# Tuning a minibinder for GABARAPL2, swap by swap

The target is gamma-aminobutyric acid receptor-associated protein-like 2 (GABARAPL2), a ubiquitin-like protein of the autophagy-linked ATG8 family. The site combines hydrophobic strand residues with nearby loops and both ends of the chain.

Target sequence: MKFQYKEEHSLEQRQAESDKIRRKYPDRIPVVVEKVPNSQIQDIDKKKFLVPTDITVAQFMWIIRKRIKLPSERAIFLFVGKVLPQSSANMGQIYNEHKDEDGFLYIAYSGENTFGF

Starting binder, a helical design of 85 residues: GEAAEAEALRREIIQAMFPIHEQMEDLKRLSPRAYRRYLRTFRRIRRQLRRGRRRGLLEDPAWLRRFLARARRFSAALERELAAQ

The two are predicted to dock like this:
């Protein structure tokens, strides 16, 4: 998936921004969240998140659901690369394993309609 | 147990379907003619999954294994097509 944040900013700019965030907020990780193209789920109004290292994927999913005002009956899927992380997984650990070379963790979200569920 | 196996298989199916979505978008960009050839199969696979859900088959590991194999075969076919572009 092509992230708009990567297309709108050079590698140098993205590295400088993530380095600044990590130094200023060592207990947080910089995350970029974007909708899977053509997914019929609501758009998100904010791309960059400073996420505490000690929360779970489930807790972060709840934050995203609230941000897009997703009705409780609608499912959301978060992808790190092409992997669905376990909901009990620690966000700081996911960051260490999957961060981009620019220092950001990139997460795509999609609704279940995209996959036929 | 059987329920745990079904849940693991459902997660594998979602992970297989996501790359298929990306492969279809890449194909549309690179070769609209090839995209149209593969679109019918893509739509049938998605329809099969929707019907399986309605029929309660998402709890049946045998059905889920057969669907996952179909999705993986289609992804492999798309990969070969994209490599030829």
């Amino acid at each position: 998936m092509k992230f708009q944040y990567k297309e709108e900013h050079s590698l140098e700019q993205r590295q400088a921004e993530s380095d600044k965030i990590r130094r200023k907020y060592p207990d947080r990780i910089p995350v970029v969240v974007e909708k899977v193209p053509n997914s019929q789920i609501q758009d998100i109004d904010k791309k960059k998140f400073l996420v505490p290292t000690d929360i779970t994927v489930a807790q972060f999913m709840w934050i995203i659901r609230k941000r897009i005002k997703l009705p409780s009956e609608r499912a959301i899927f978060l992808f790190v690369g092409k992997v669905l992380p376990q909901s009990s997984a620690n966000m700081g650990q996911i960051y260490n394993e999957h961060k981009d070379e620019d220092g950001f963790l990139y997460i795509a979200y999609s609704g279940e309609n995209t996959f036929g569920f | 147990g059987e329920a745990a196996e079904a849940e693991a298989l459902r997660r594998e199916i979602i992970q297989a379907m996501f790359p298929i979505h990306e492969q279809m978008e890449d194909l549309k960009r690179l070769s609209p003619r090839a995209y149209r050839r593969y679109l019918r199969t893509f739509r049938r696979i998605r329809r099969q999954l929707r019907r399986g859900r309605r029929r309660g088959l998402l709890e049946d590991p045998a059905w889920l294994r057969r669907f996952l194999a179909r999705a993986r075969r289609f992804s492999a076919a798309l990969e070969r097509e994209l490599a030829a572009q």

All structures and binding outcomes here are computational estimates, and none has been measured. Each variant is built from, and compared with, the best design so far, called the parent sequence.

## 1. R10V+F18W+R46H

Q: What does R10V+F18W+R46H do to the starting binder?

A: It is predicted to weaken binding sharply. In the parent, binder F18 rests against target V36, F79, K82 and F115, binder R46 hydrogen-bonds to the backbone of target N113, and binder R10 has no steady partner. The variant yields no reliable model of the complex. Tryptophan may be too bulky, but the swaps cannot be judged separately.

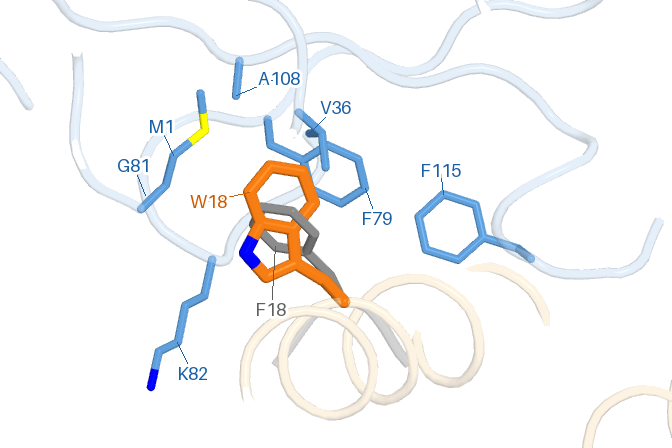
F18W is shown with the old side chain gray, the new one orange, and target residues, including V36, F79, K82 and F115, blue. These views use one predicted model apiece and draw its polar contacts as dashes; the text goes by what most predictions agree on, which may be fewer bonds.

## 2. R46S

Q: How does R46S, in the second helix, fare alone?

A: The swap is predicted to weaken binding. Serine is probably too short to reach the target's N113 backbone as arginine does, although the variant's placement is too uncertain to confirm this.

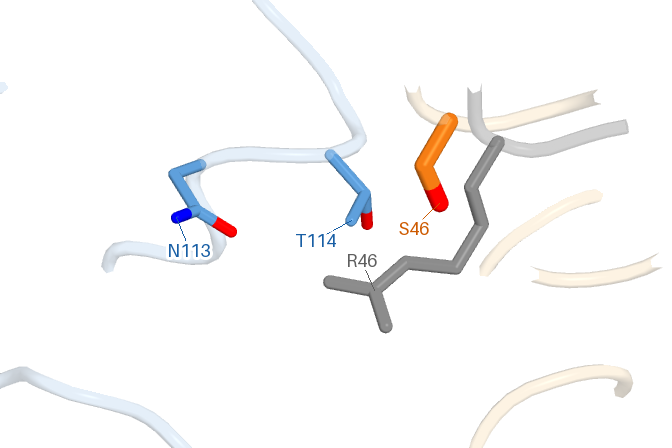
R46S is shown beside target N113 and T114.

## 3. R50Y

Q: One turn along that helix, what follows from R50Y?

A: Binding is predicted to weaken greatly. Binder R50 lies against target G116, and their backbones share a hydrogen bond. No dependable bound arrangement emerges with tyrosine, whose rigid ring may not fit where the chains come so close.

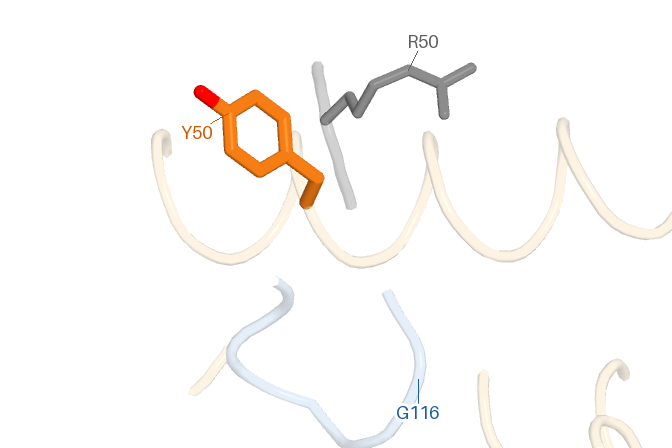
R50Y is shown next to target G116.

## 4. R53W

Q: What happens with R53W, farther along the second helix?

A: This is predicted to weaken binding severely. Binder R53 leans on F117, the target's last residue. Tryptophan could in principle stack with that ring, but the model finds no convincing fit, perhaps because the space needs a slimmer, more flexible side chain.

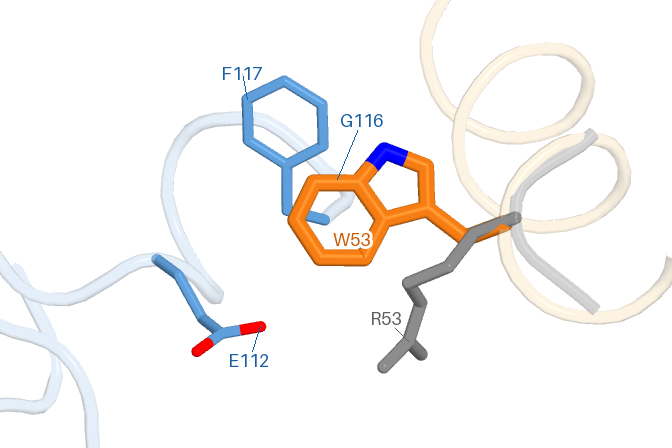
R53W is overlaid on the parent's pose, near target E112, G116 and F117.

## 5. I14F

Q: In the first helix, what is the effect of I14F?

A: It is predicted to weaken binding by a wide margin. Binder I14 nestles among target F77, F79, L84 and F117, whereas the variant cannot be placed reliably. Both side chains are hydrophobic, so size or shape is the likely problem.

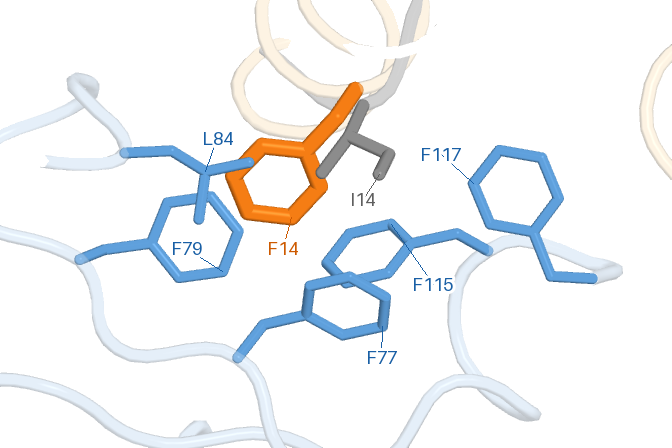
I14F is overlaid on the parent's pose, among target F77, F79, L84, F115 and F117.

## 6. F18Y+F42H+L49M

Q: How does F18Y+F42H+L49M compare with the parent?

A: The combination is predicted to strengthen binding and becomes the parent sequence. Binder Y18 keeps phenylalanine's contacts with target V36, F79, K82 and F115, and binder M49 meets target F117 as leucine did. Binder position 42 has no steady target contact before or after. Elsewhere, binder H21 gains contact with target V36. This variant alone cannot show which swap helps.

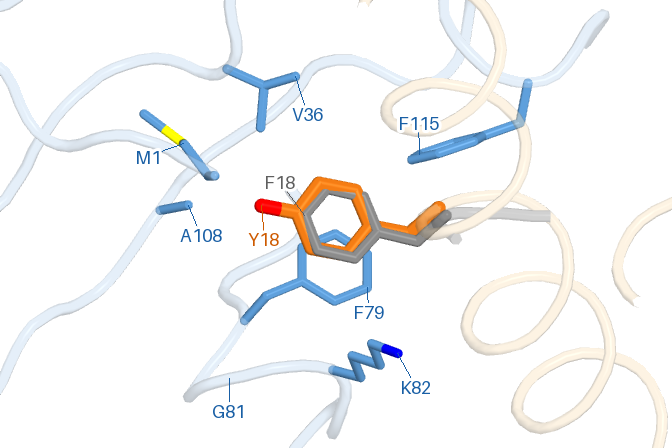
F18Y is shown with target residues including V36, F79, K82 and F115.

## 7. R46P

Q: What does R46P do to this new parent?

A: Binding is predicted to weaken. Arginine hydrogen-bonds to the target's N113 backbone and touches its G116, while proline only grazes target T114, F115 and G116. Binder R53 also loses a salt bridge to target E112. New contacts from binder R10, M49 and R53 to the target's tail apparently do not compensate, and proline may also strain the helix.

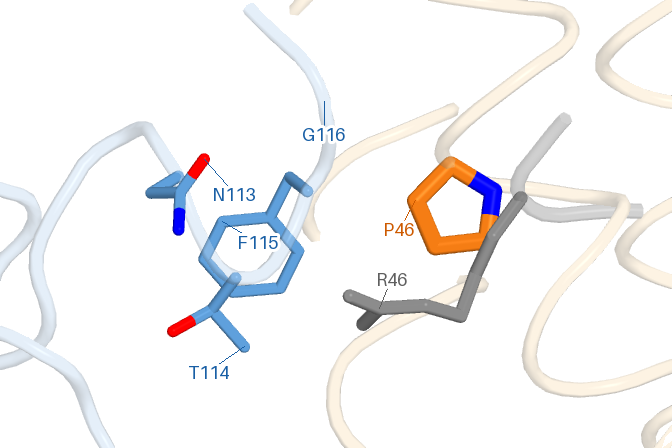
R46P is shown beside target N113, T114, F115 and G116.

## 8. E22V

Q: What comes of E22V, in the first helix?

A: It is predicted to strengthen binding and is carried forward. Glutamate touches target M1 and hydrogen-bonds to its backbone, while valine keeps only the packing. A nonpolar neighbor may suit methionine better. The gain comes even though binder R53 loses its salt bridge to target E112.

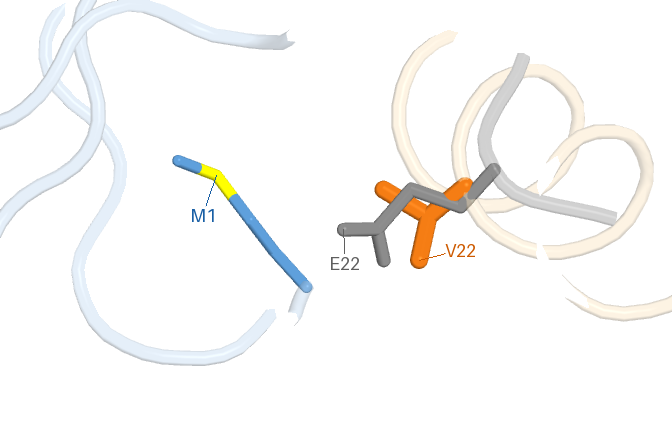
E22V is shown next to target M1.

## 9. I13Y+I14V+Y18T

Q: How does the design respond to I13Y+I14V+Y18T, all in the first helix?

A: Binding is predicted to weaken drastically, leaving no trustworthy bound structure. In the parent, binder I13 touches target F117, while binder I14 and Y18 cover the patch around target F79 and F115. Shrinking both plausibly leaves that patch underfilled, though the new tyrosine could also contribute.

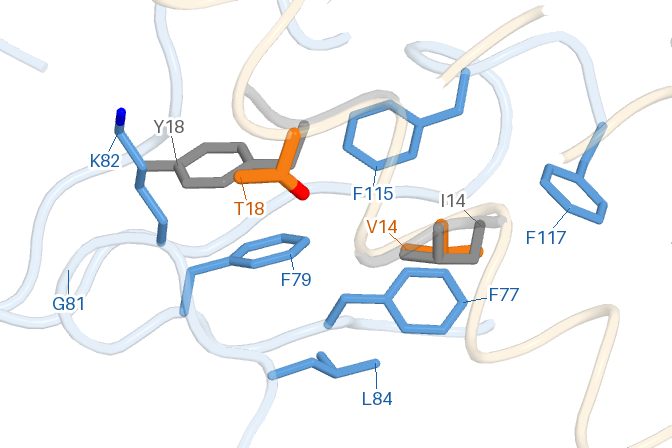
Y18T and I14V are overlaid on the parent's pose, with target residues including F77, F79, L84 and F115.

## 10. L30K

Q: What does adding a charge through L30K do?

A: Predicted binding is essentially unchanged, so the parent stays. Neither side chain makes steady contact with the target from this part of the first helix. The salt bridge between binder R53 and target E112 returns without evident benefit.

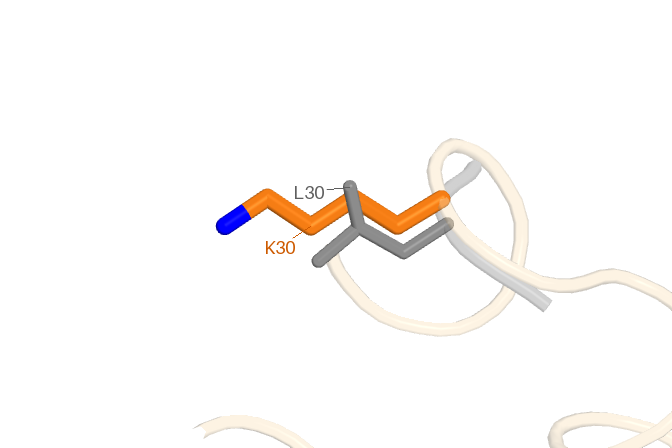
L30K is shown with no target residue close enough to draw.

## 11. Y18M

Q: What happens when Y18M exchanges a ring for a flexible chain?

A: The swap is predicted to weaken binding. Methionine still reaches target F79 and F115 but misses V36 and K82, and binder R11 stops packing against target L84. A hydrophobic chain seems to replace only part of the ring's broad surface.

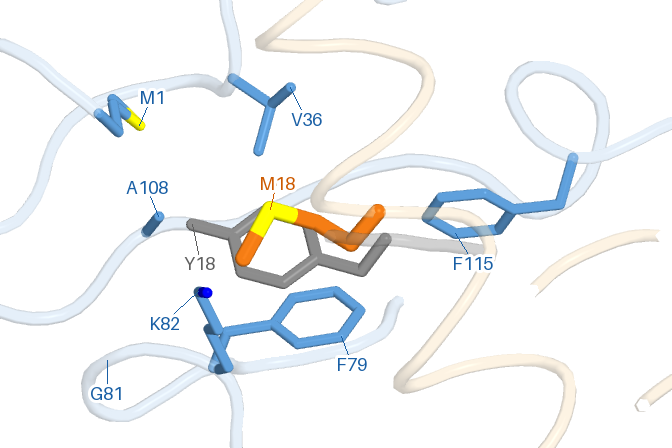
Y18M is shown with target residues including V36, F79, K82 and F115.

## 12. I14A+E25Y+R53K

Q: Where does I14A+E25Y+R53K leave the design?

A: It is predicted to weaken binding greatly. In the parent, binder I14 fills the target's hydrophobic patch, binder E25 hydrogen-bonds to target N38, and binder R53 touches target F117 and bonds to its backbone. The variant settles into no clear position. A cavity left by alanine is a reasonable suspect, but all three swaps alter interface residues.

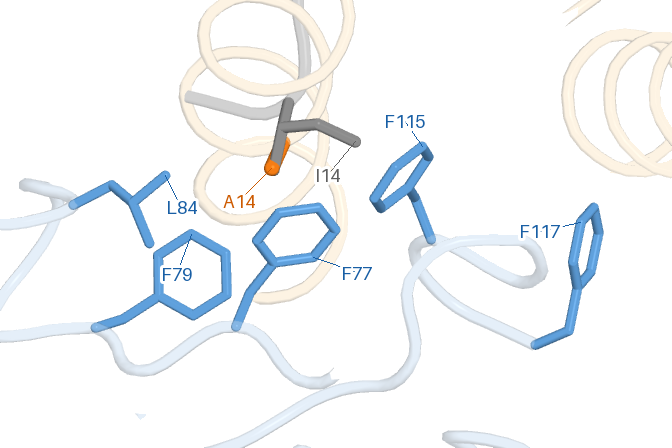
I14A is shown among target F77, F79, L84, F115 and F117.

## 13. Y18A

Q: What is the result of Y18A?

A: Binding is predicted to weaken steeply, and the complex cannot be modelled with confidence. Alanine's methyl group presumably covers little of the surface that tyrosine spans across target V36, F79, K82 and F115, which fits a larger loss than with methionine.

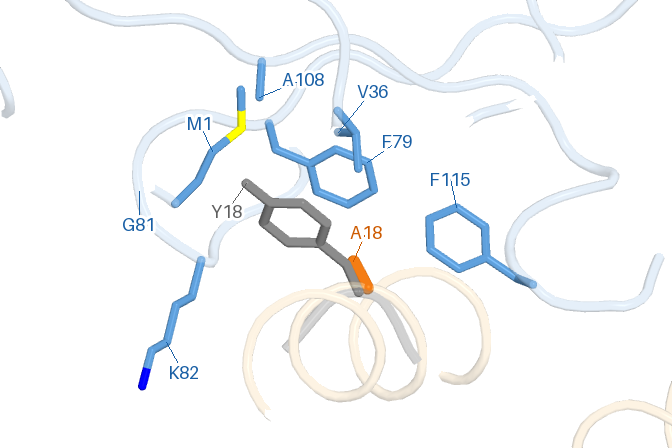
Y18A is overlaid on the parent's pose, with target residues including V36, F79 and F115.

## 14. Y18R

Q: And how does Y18R fare?

A: It too is predicted to weaken binding sharply, with no reliable bound arrangement. Arginine has length to spare, but it would probably bury a charge against target F79 and F115, where tyrosine offers a neutral ring.

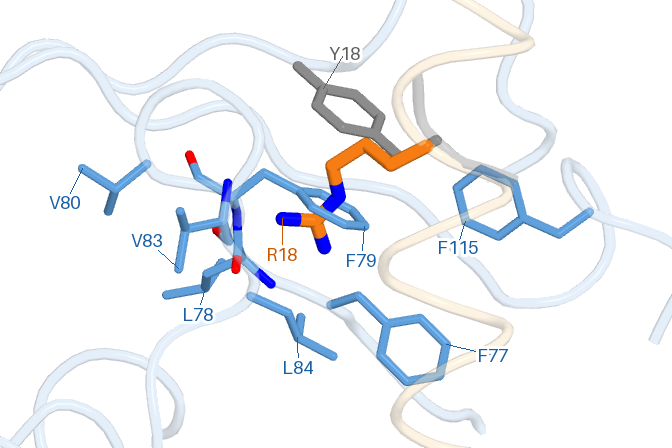
Y18R is overlaid on the parent's pose, with target residues including F77, F79, L84 and F115.

## 15. P19V

Q: One position along, what does P19V do?

A: This swap is predicted to strengthen binding and joins the parent sequence. Valine touches target K82 just as proline does, and binder R53 regains its salt bridge to target E112. That bridge brings no clear gain in variant 10, so the contacts do not readily explain the result. Replacing proline restores a backbone NH group and may steady the first helix.

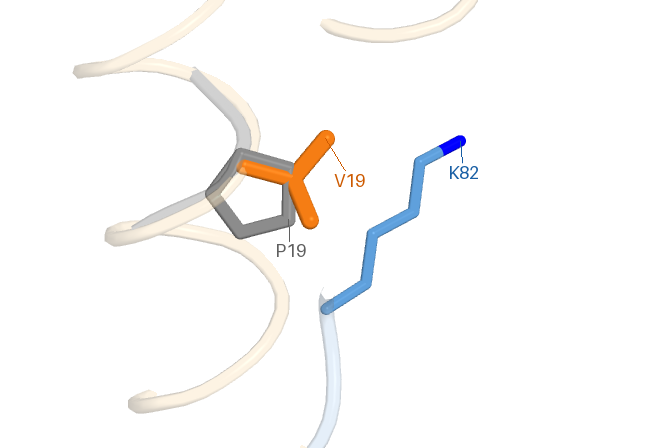
P19V is shown next to target K82.

## 16. H21L+R50H+R53V

Q: What follows from H21L+R50H+R53V?

A: Together they are predicted to weaken binding. Binder L21 keeps histidine's contact with target V36 but loses target T114 and the hydrogen bond to the target's P37 backbone. Binder H50 trades packing against target G116 for a backbone hydrogen bond, and binder V53 touches target F117 but cannot pair with E112.

Elsewhere, binder Y18 gains target A108, but binder Q15 stops packing against target L84 and binder E25 loses its bond to target N38. The lost polar contacts may matter, though no single swap can be blamed.

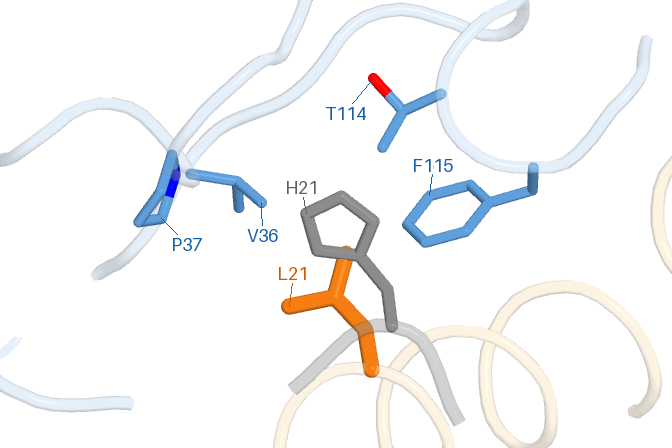
H21L is shown with target V36, P37, T114 and F115.

## 17. Y18F

Q: What happens when Y18F restores the starting residue?

A: Binding is predicted to weaken. Both rings meet target V36, F79 and F115, and phenylalanine also touches target K82, which tyrosine no longer does in this parent. The contacts therefore do not explain the loss. Still, this isolated swap shows that the predictions favor the hydroxyl, suggesting that F18Y contributes to the gain in variant 6.

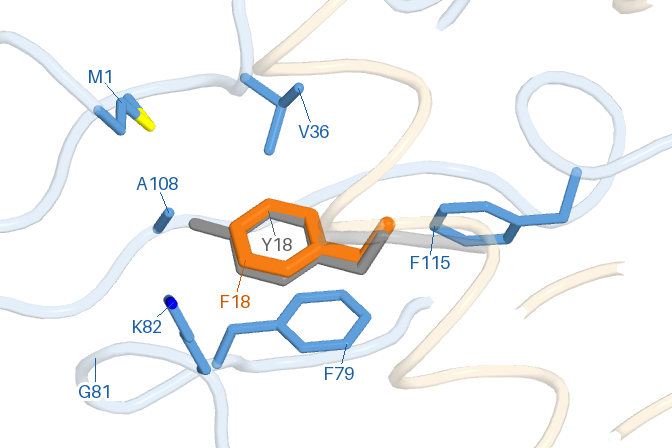
Y18F is shown with target residues including V36, F79, K82 and F115.

## 18. R50S

Q: How does R50S affect the design?

A: Predicted binding holds about level, and the parent is kept. Serine only brushes target G116, where arginine rests against it. The long side chain thus seems dispensable, which supports reading R50Y as a problem of fitting the ring.

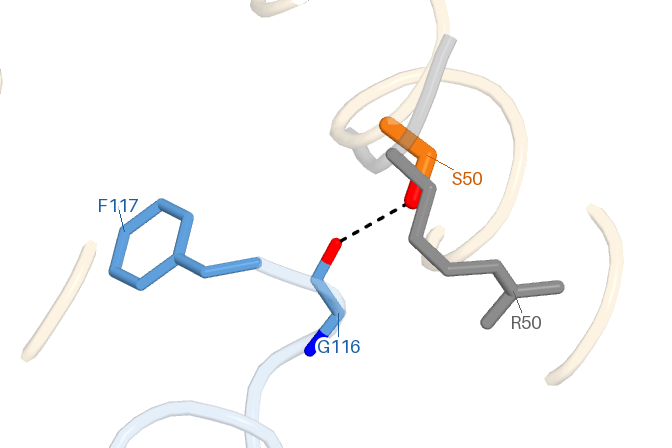
R50S is shown beside target G116 and F117.

## 19. M17L

Q: What does M17L do in the first helix?

A: It is predicted to leave binding much the same and is not carried forward. Leucine lies against target F115 as methionine does, so these similarly sized hydrophobic residues appear interchangeable here.

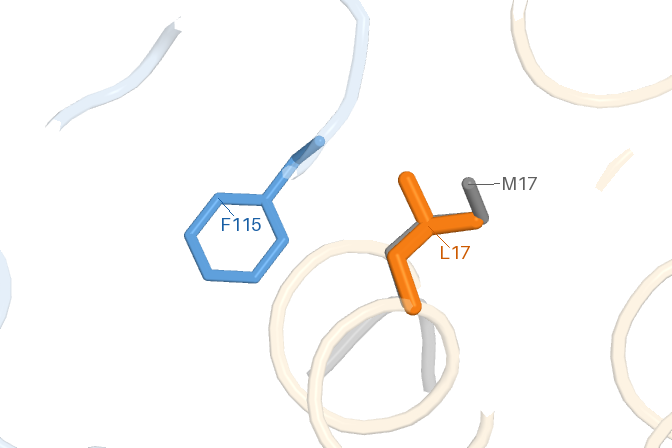
M17L is shown next to target F115.

## What the target wants from a binder

The best design is variant 15, carrying F18Y+P19V+E22V+F42H+L49M. Together these swaps are predicted to strengthen binding greatly over the start, and the interface is modelled with confidence.

Final sequence: GEAAEAEALRREIIQAMYVIHVQMEDLKRLSPRAYRRYLRTHRRIRRQMRRGRRRGLLEDPAWLRRFLARARRFSAALERELAAQ

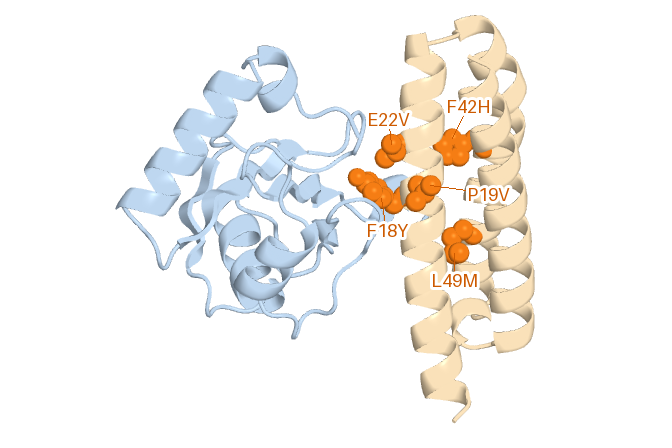
The whole final complex is shown with the target pale blue, the binder pale orange, and side chains that differ from the start as orange spheres.

The predictions favor a closely fitted hydrophobic center on the binder's first helix, facing the patch around target F79 and F115. That means isoleucine at position 14, methionine or leucine at 17, and tyrosine in preference to phenylalanine or methionine at 18. Beside this center, valine is favored over proline at 19 and over glutamate at 22.

Polar binder residues surround it: R11, Q15, H21 and R46 hydrogen-bond to the target's backbone, and E25 to target N38. Of these, only R46 is tested alone. Binder M49, R53 and L58 gather around target F117, while binder positions 30 and 50 tolerate lysine and serine, respectively.

The predictions argue against phenylalanine at binder position 14, alanine or arginine at 18, serine or proline at 46, and large aromatic rings at 50 or 53, where the second helix meets the target's tail.